Side-chain swaps in a minibinder against an archaeal HicB antitoxin

The binder covered a surface of the target, an archaeal type II toxin-antitoxin system HicB family antitoxin, made up of beta strands, a helical stretch and adjoining loops. The surface mixed hydrophobic and polar side chains with several acidic ones. All structures and changes in binding described here came from a computational model that judged predicted interfaces, and none was measured.

Target sequence: MDVISLPIIISREGKWYVASCPALDIATQGATEEEVKENMKDLIKEYLEDPDTPKPDLEKIETTVATVTIKIKDYYGKATSVASA

Starting binder sequence: MLTEEEIRRILERAAEKLREASEQKGDSELPPGMYRYLIYFLKVKLGLSEETVREIISGPSNWRDYSKLFIILRKVEKVKRKQ

Folding the sequences together gives this model.
């Protein structure tokens, strides 16, 4: 019996939490963080149980989370002057 | 052998069945992230034209089960990539 942990990305967007699973290229939504995690778990199970979905080799997928820094001059500078001035 | 029109019809029928099974109302609004991910999948992974993407997105209005549409999208992608 194998157990695997898959990384997911959760963002809050207004009243919704949106989760995505990059290894499977699927996404779902929920009203709370707990709900969206459960919805994603259910979606992953349904994805894997479907015989017709493409099944990547999950053990060979390596996921790295990184950040990049981008200067955002015209989108946010009007409300905040601390660093942009 | 799937054409853009056949893909659209497959997705529209799937969306209709998902909507009928949901019985949910009043929450037809999608978070922007779900919308962008759907558009990315249709345009980039399936290679559909802008017109076809617009028709697909305007069809299903109550998308409590948009998540399950991604299962169908992945299956369509697999068939399309049978090369």
């Amino acid at each position: 019996m194998d157990v695997i942990s898959l990384p997911i990305i959760i963002s809050r967007e207004g009243k919704w939490y949106v989760a995505s699973c990059p290894a499977l290229d699927i996404a779902t939504q929920g009203a709370t963080e707990e709900e969206v995690k459960e919805n994603m778990k259910d979606l992953i199970k349904e994805y894997l149980e479907d015989p017709d979905t493409p099944k990547p080799d999950l053990e060979k997928i390596e996921t790295t989370v990184a950040t990049v820094t981008i200067k955002i001059k015209d989108y946010y500078g009007k409300a905040t002057s601390v660093a942009s001035a | 052998m799937l054409t853009e029109e056949e893909i659209r019809r497959i997705l529209e029928r799937a969306a209709e069945k998902l909507r009928e099974a949901s019985e949910q109302k009043g929450d037809s609004e999608l978070p922007p992230g779900m919308y962008r991910y759907l558009i990315y999948f249709l345009k980039v992974k399936l290679g559909l034209s802008e017109e076809t993407v617009r028709e697909i997105i305007s069809g299903p209005s109550n998308w409590r089960d948009y998540s399950k549409l991604f299962i169908i999208l992945r299956k369509v992608e697999k068939v399309k990539r049978k090369q």

Each variant was compared with the template, meaning the best design up to that point. The first template was the 83-residue starting binder, which the model could not place reliably on the target.

G33H/S67V made the binder less likely to bind, by the model. The swaps added an imidazole ring to its second helix and replaced a hydroxyl with a methyl group in its fourth. Neither design docked convincingly, so contacts could not explain the decline.

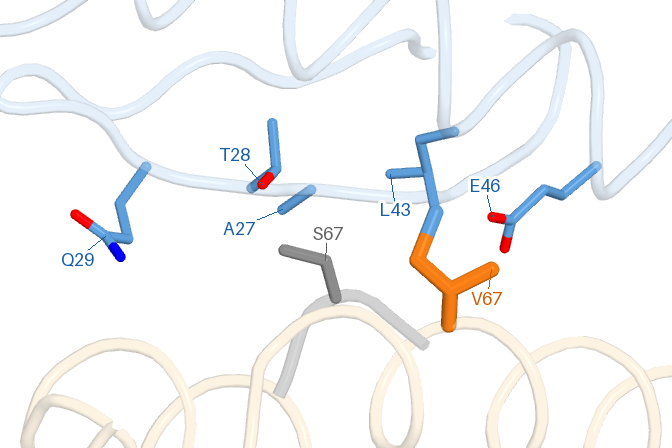
S67V near target Ala27, Thr28, Gln29, Leu43 and Glu46, with the old side chain gray, the new one orange and target residues blue. The close-ups each come from a single predicted structure, whose polar contacts are dashed; the description keeps to bonds found in a majority of the models.

With K75H, the model again rated binding less likely. A long, positively charged side chain in the binder's fourth helix became a shorter, mostly neutral ring, and the binding position remained uncertain.

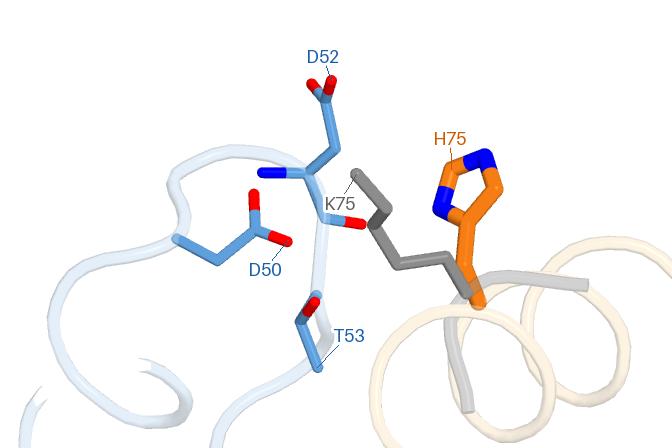
K75H with target Asp50, Asp52 and Thr53.

L30R/K75L also lowered the predicted likelihood of binding. It added a charge to a binder loop and removed one from the fourth helix, but gave no dependable interface to interpret.

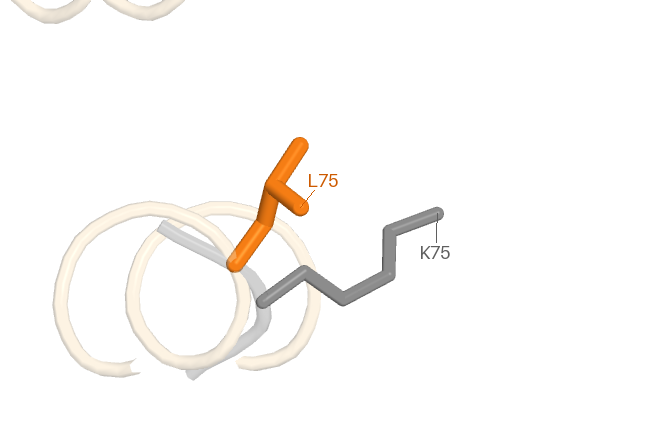
K75L, with the old binder laid onto the new pose and no target residue close enough to draw.

The model judged S67M/I71V/R74L/K78R less likely to bind. All four swaps lay in the binder's fourth helix, and their effects could not be separated or traced to contacts, since the placement was still unresolved.

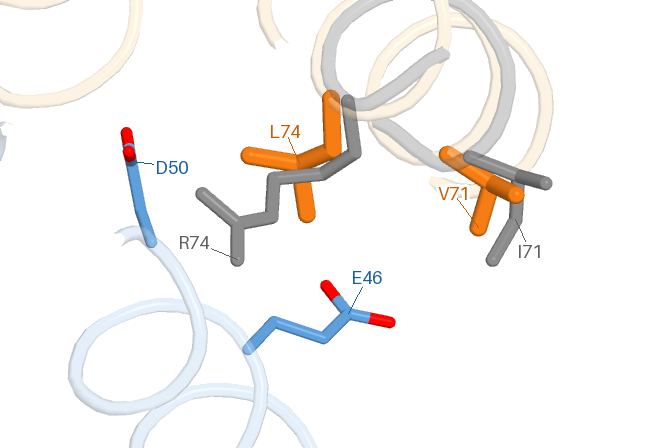
R74L and I71V near target Glu46 and Asp50, with the old binder laid onto the new pose.

E29D/L30F/P31R/K75E was likewise predicted to be less likely to bind. It rewrote three consecutive loop residues of the binder and reversed the charge at position 75, without yielding a reliable complex. The starting design remained the template.

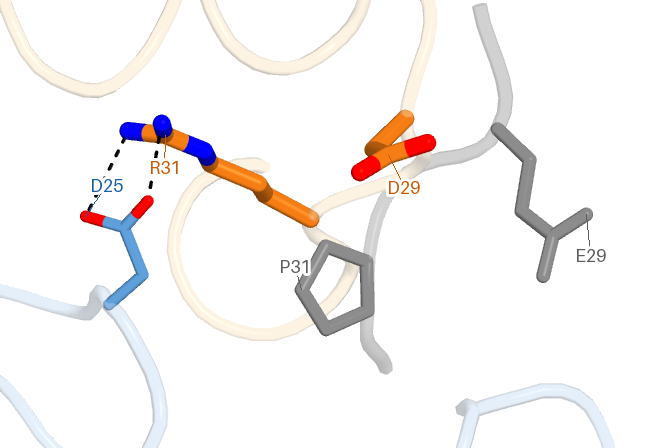
P31R and E29D near target Asp25, with the old binder laid onto the new pose.

Y37M made binding more likely, by the model, and became the template. The binder now adopted a well-defined position, with Met37 of its second helix resting against target Ser20 and Ala27. A flexible, unbranched methionine may have fitted these small strand residues more easily than a rigid tyrosine ring, although there were no trustworthy earlier contacts to compare.

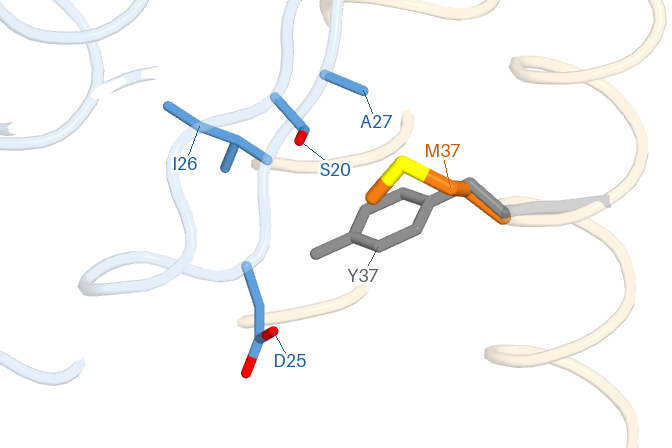
Y37M with target Ser20, Asp25, Ile26 and Ala27.

P31S raised the predicted likelihood of binding and was carried forward. In the binder loop, Pro31 had lain against target Glu13, Trp16, Val18 and Gln29. Ser31 kept the Trp16 contact and hydrogen-bonded to Gln29 through both backbone and side chain. Binder Glu29 also gained contact with target Trp16 and a backbone hydrogen bond to target Gln29, while binder Gly33 lost its backbone bond to target Glu13. Serine has an amide hydrogen and a hydroxyl that proline lacks, and the new bonds plausibly outweighed the lost contacts.

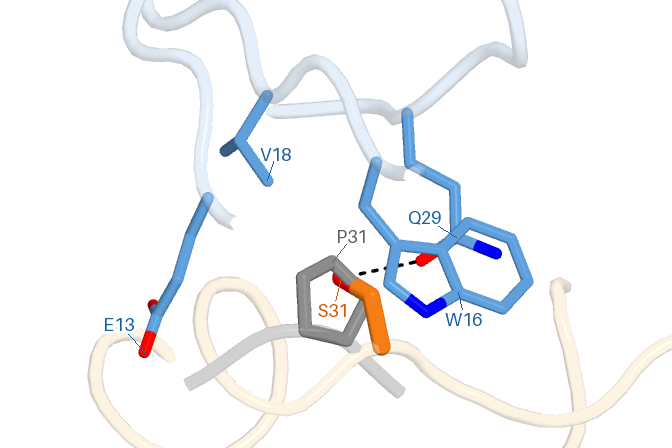
P31S with target Glu13, Trp16, Val18 and Gln29.

M34V/K45Q left the binder less likely to bind in the model. Within its second helix, Met34 had spanned target Val18, Ala27, Thr28 and Gln29, and the shorter valine no longer reached Ala27. Binder Lys45 had formed a salt bridge with target Asp25, which the neutral glutamine only grazed. Either loss could have been responsible, and a new contact between binder Pro32 and target Trp16 did not compensate.

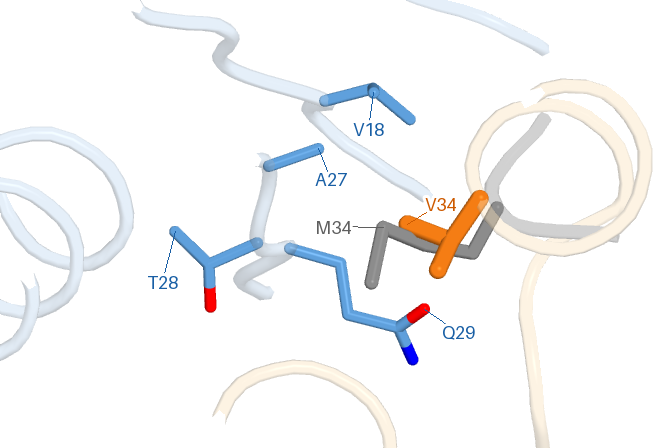
M34V with target Val18, Ala27, Thr28 and Gln29.

For S67Y/I71A/K75N/K78T, predicted binding became far less likely, and the model no longer settled on a position. In the template, binder Ile71 had nestled against target Leu43, Glu46 and Tyr47. Binder Lys75 had lain along target Asp50, Asp52 and Thr53, forming a salt bridge with Asp50, and binder Lys78 had met target Pro54. The variant thus shrank a hydrophobic contact residue and removed two charges. It also put a large ring where binder Ser67 had only brushed target Ala27, Thr28 and Leu43. No single swap could be blamed.

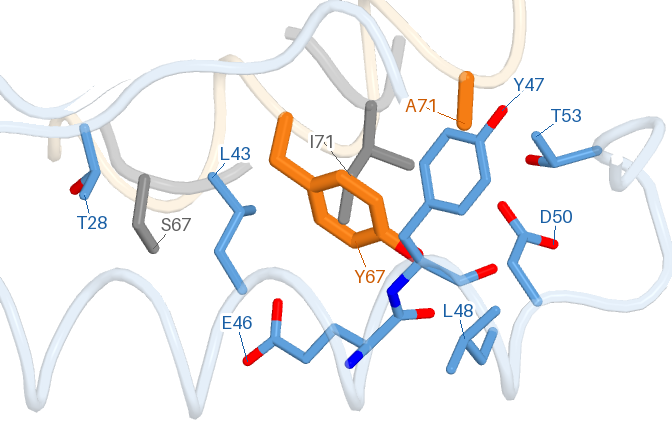
I71A and S67Y with target residues including Thr28, Leu43, Glu46 and Tyr47.

M34T/K75H was also much less likely to bind, by the model, and lacked a reliable placement. Threonine offered a short, polar side chain where binder Met34 had covered the target strands, and histidine was poorly suited to replace the salt bridge between binder Lys75 and target Asp50. Disturbing two separate patches at once may have explained the size of the drop.

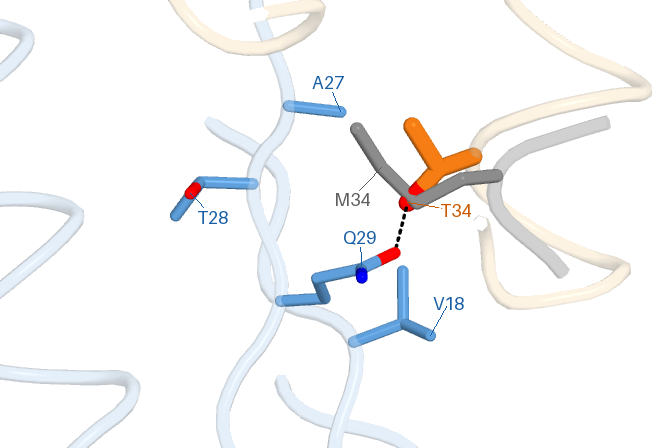
M34T with target Val18, Ala27, Thr28 and Gln29.

The model found M34L/K78A more likely to bind, making it the new template. Binder Leu34 gave up target Val18 but retained Ala27, Thr28 and Gln29, and binder Ala78 still touched target Pro54, so that contact did not require a lysine. Elsewhere, binder Trp63 came against target Gln29 and Asn39, binder Ser67 hydrogen-bonded to the backbone of target Ala27, and binder Arg74 left target Pro54. The gain may have reflected better seating of the fourth helix, but it could not be assigned to either swap.

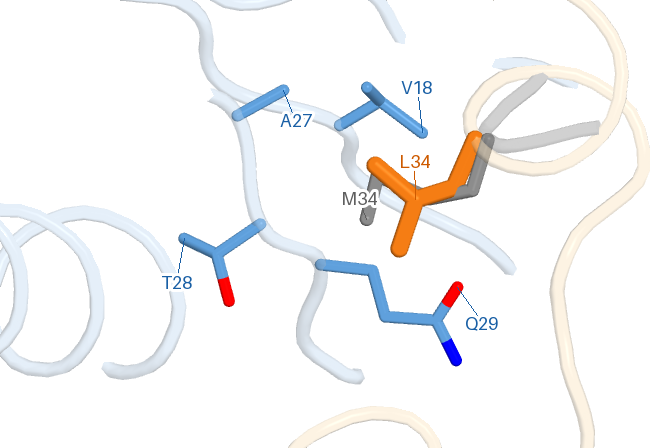
M34L with target Val18, Ala27, Thr28 and Gln29.

L30V/V79L increased the modelled likelihood of binding, and both swaps were kept. Binder loop position 30 only skimmed target Gln29 before and after, and position 79 in the fourth helix had no lasting contact in either form. Binder Ser67 lost its bond to the backbone of target Ala27. The contacts did not account for the improvement.

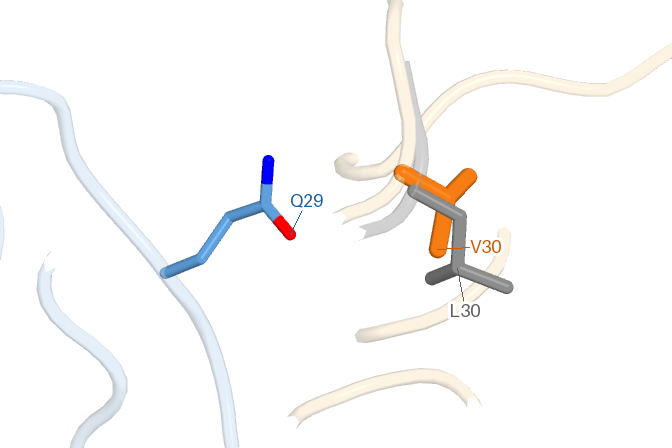
L30V with target Gln29.

L42M/K80M was about as likely to bind as the template, by the model, and was not adopted. Neither position, in the binder's second and fourth helices respectively, touched the target consistently before or after. Binder Phe41 moved into contact with target Asp25, to no evident benefit.

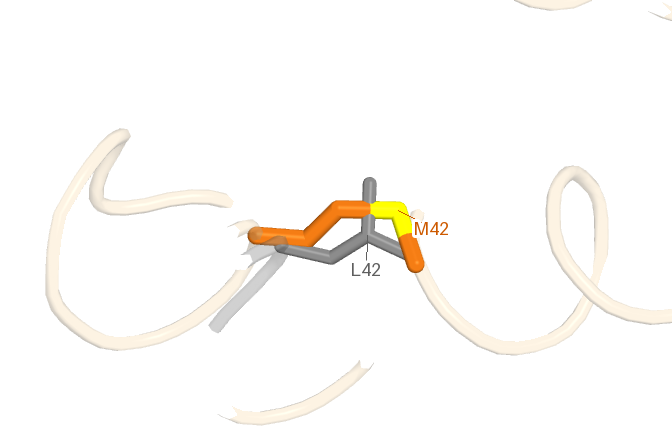
L42M, with no target residue close enough to draw.

F41A left the predicted likelihood of binding essentially unchanged, and the template stood. Phe41, in the binder's second helix, had made only glancing contact with target Asp25, and alanine made no steady contact, while binder Ser67 regained its bond to the backbone of target Ala27. The ring appeared to contribute little beside that acidic residue.

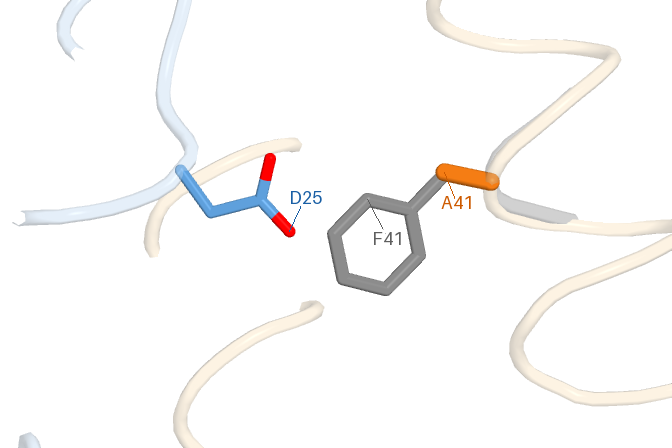
F41A with target Asp25.

After K75T, the model considered binding less likely. Binder Lys75 had reached target Asp50, Asp52 and Thr53, whereas threonine touched only Asp52 and could not form the Asp50 salt bridge. This isolated swap suggested that the acidic target loop favored a long, positive side chain, consistent with the declines in every earlier variant that replaced this lysine.

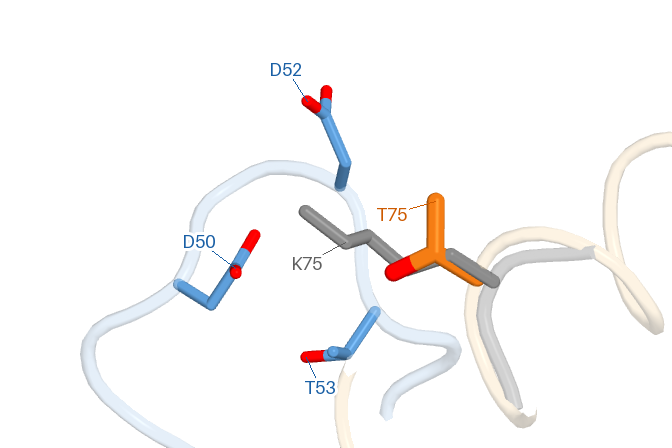
K75T with target Asp50, Asp52 and Thr53.

R19K/I57L/Y66V/S67A was more likely to bind, according to the model, and replaced the template. Binder positions 19, 57 and 66, in the first, third and fourth helices, stayed out of steady contact with the target. Binder Ala67 still lay against target Thr28 and Leu43 but lacked the hydrogen bond that serine had made to Thr28, and binder Lys68 lost its packing against target Glu46. Alanine favors helices and may have suited this partly hydrophobic spot, though the other swaps could equally have helped through the binder's fold.

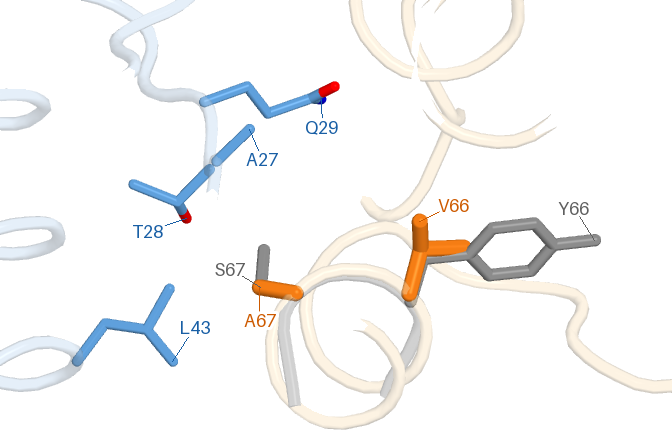
S67A and Y66V with target Ala27, Thr28, Gln29 and Leu43.

L34S/M37Y/F41K/W63L made predicted binding far less likely, and no dependable complex remained. The variant removed binder Leu34 from target Ala27, Thr28 and Gln29, binder Met37 from target Val18 and Ser20, and binder Trp63 from target Gln29 and Asn39. It also put a charge at the marginal position 41. The return of tyrosine at 37 echoed the poorly placed starting design, but the other swaps prevented a firm attribution.

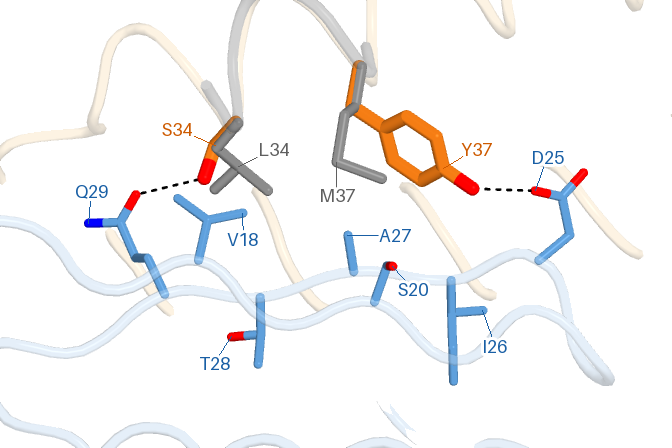
M37Y and L34S with target residues including Val18, Ser20, Ala27, Thr28 and Gln29.

L34Q was less likely to bind, by the model, and was set aside. Glutamine in the binder's second helix still met target Thr28 and Gln29 but lost Ala27, as valine had. A polar amide was probably a poorer partner than leucine for that alanine's methyl group.

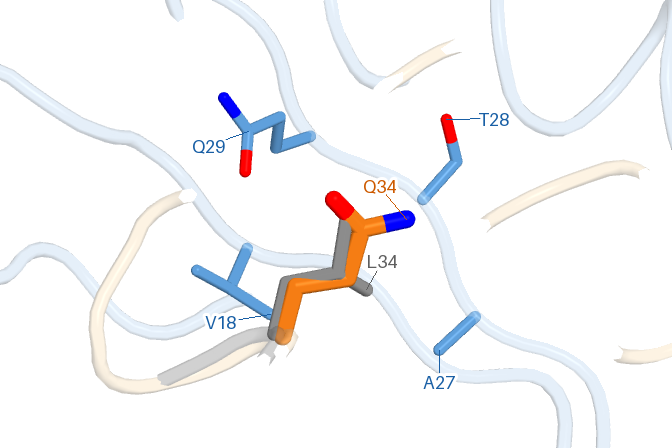
L34Q with target Val18, Ala27, Thr28 and Gln29.

The best design overall carried R19K/L30V/P31S/M34L/Y37M/I57L/Y66V/S67A/K78A/V79L. By the model, it was far more likely to bind than the starting design, and its interface was predicted with confidence.

Final binder sequence: MLTEEEIRRILERAAEKLKEASEQKGDSEVSPGLYRMLIYFLKVKLGLSEETVREILSGPSNWRDVAKLFIILRKVEALKRKQ

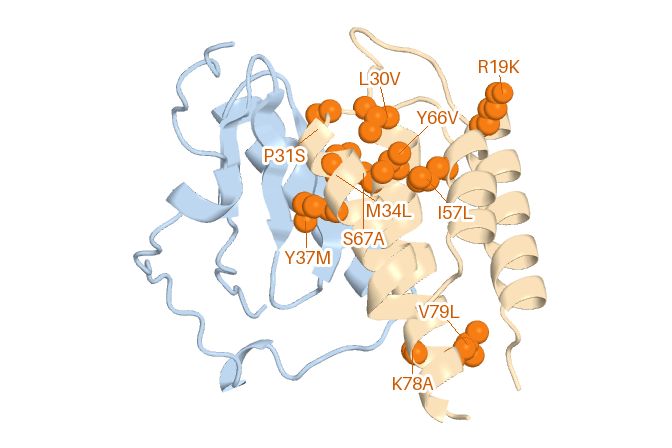
The whole final complex, with the target pale blue, the binder pale orange and side chains that differ from the start as orange spheres.

Taken together, the predictions favored hydrophobic, non-aromatic side chains over the target strands: leucine at binder position 34 against Ala27, Thr28 and Gln29, and methionine at 37 against Val18 and Ser20. They also favored serine at binder position 31, next to target Trp16 and hydrogen-bonded to target Gln29. Along the fourth helix, binder Trp63, Ala67, Phe70 and Ile71 covered target Ile26 to Gln29, Asn39, Leu43 and Tyr47, binder Arg74 hydrogen-bonded to target Tyr47 and the Leu24 backbone, and alanine sufficed at 78 beside target Pro54. None of these fourth-helix contact residues was tested alone.

Complementary charges surrounded this core, with the best support for binder Lys75 opposite target Asp50. Binder Arg36, Lys45 and Lys68 paired with target Glu13, Asp25 and Glu46, respectively, and binder Asp27 and Glu29 with target Lys15. Binder Glu77 remained near the like-charged target Asp25, an untested possible liability. The predictions argued against tyrosine at binder position 37, proline at 31, short or polar residues at 34, and loss of the lysine at 75.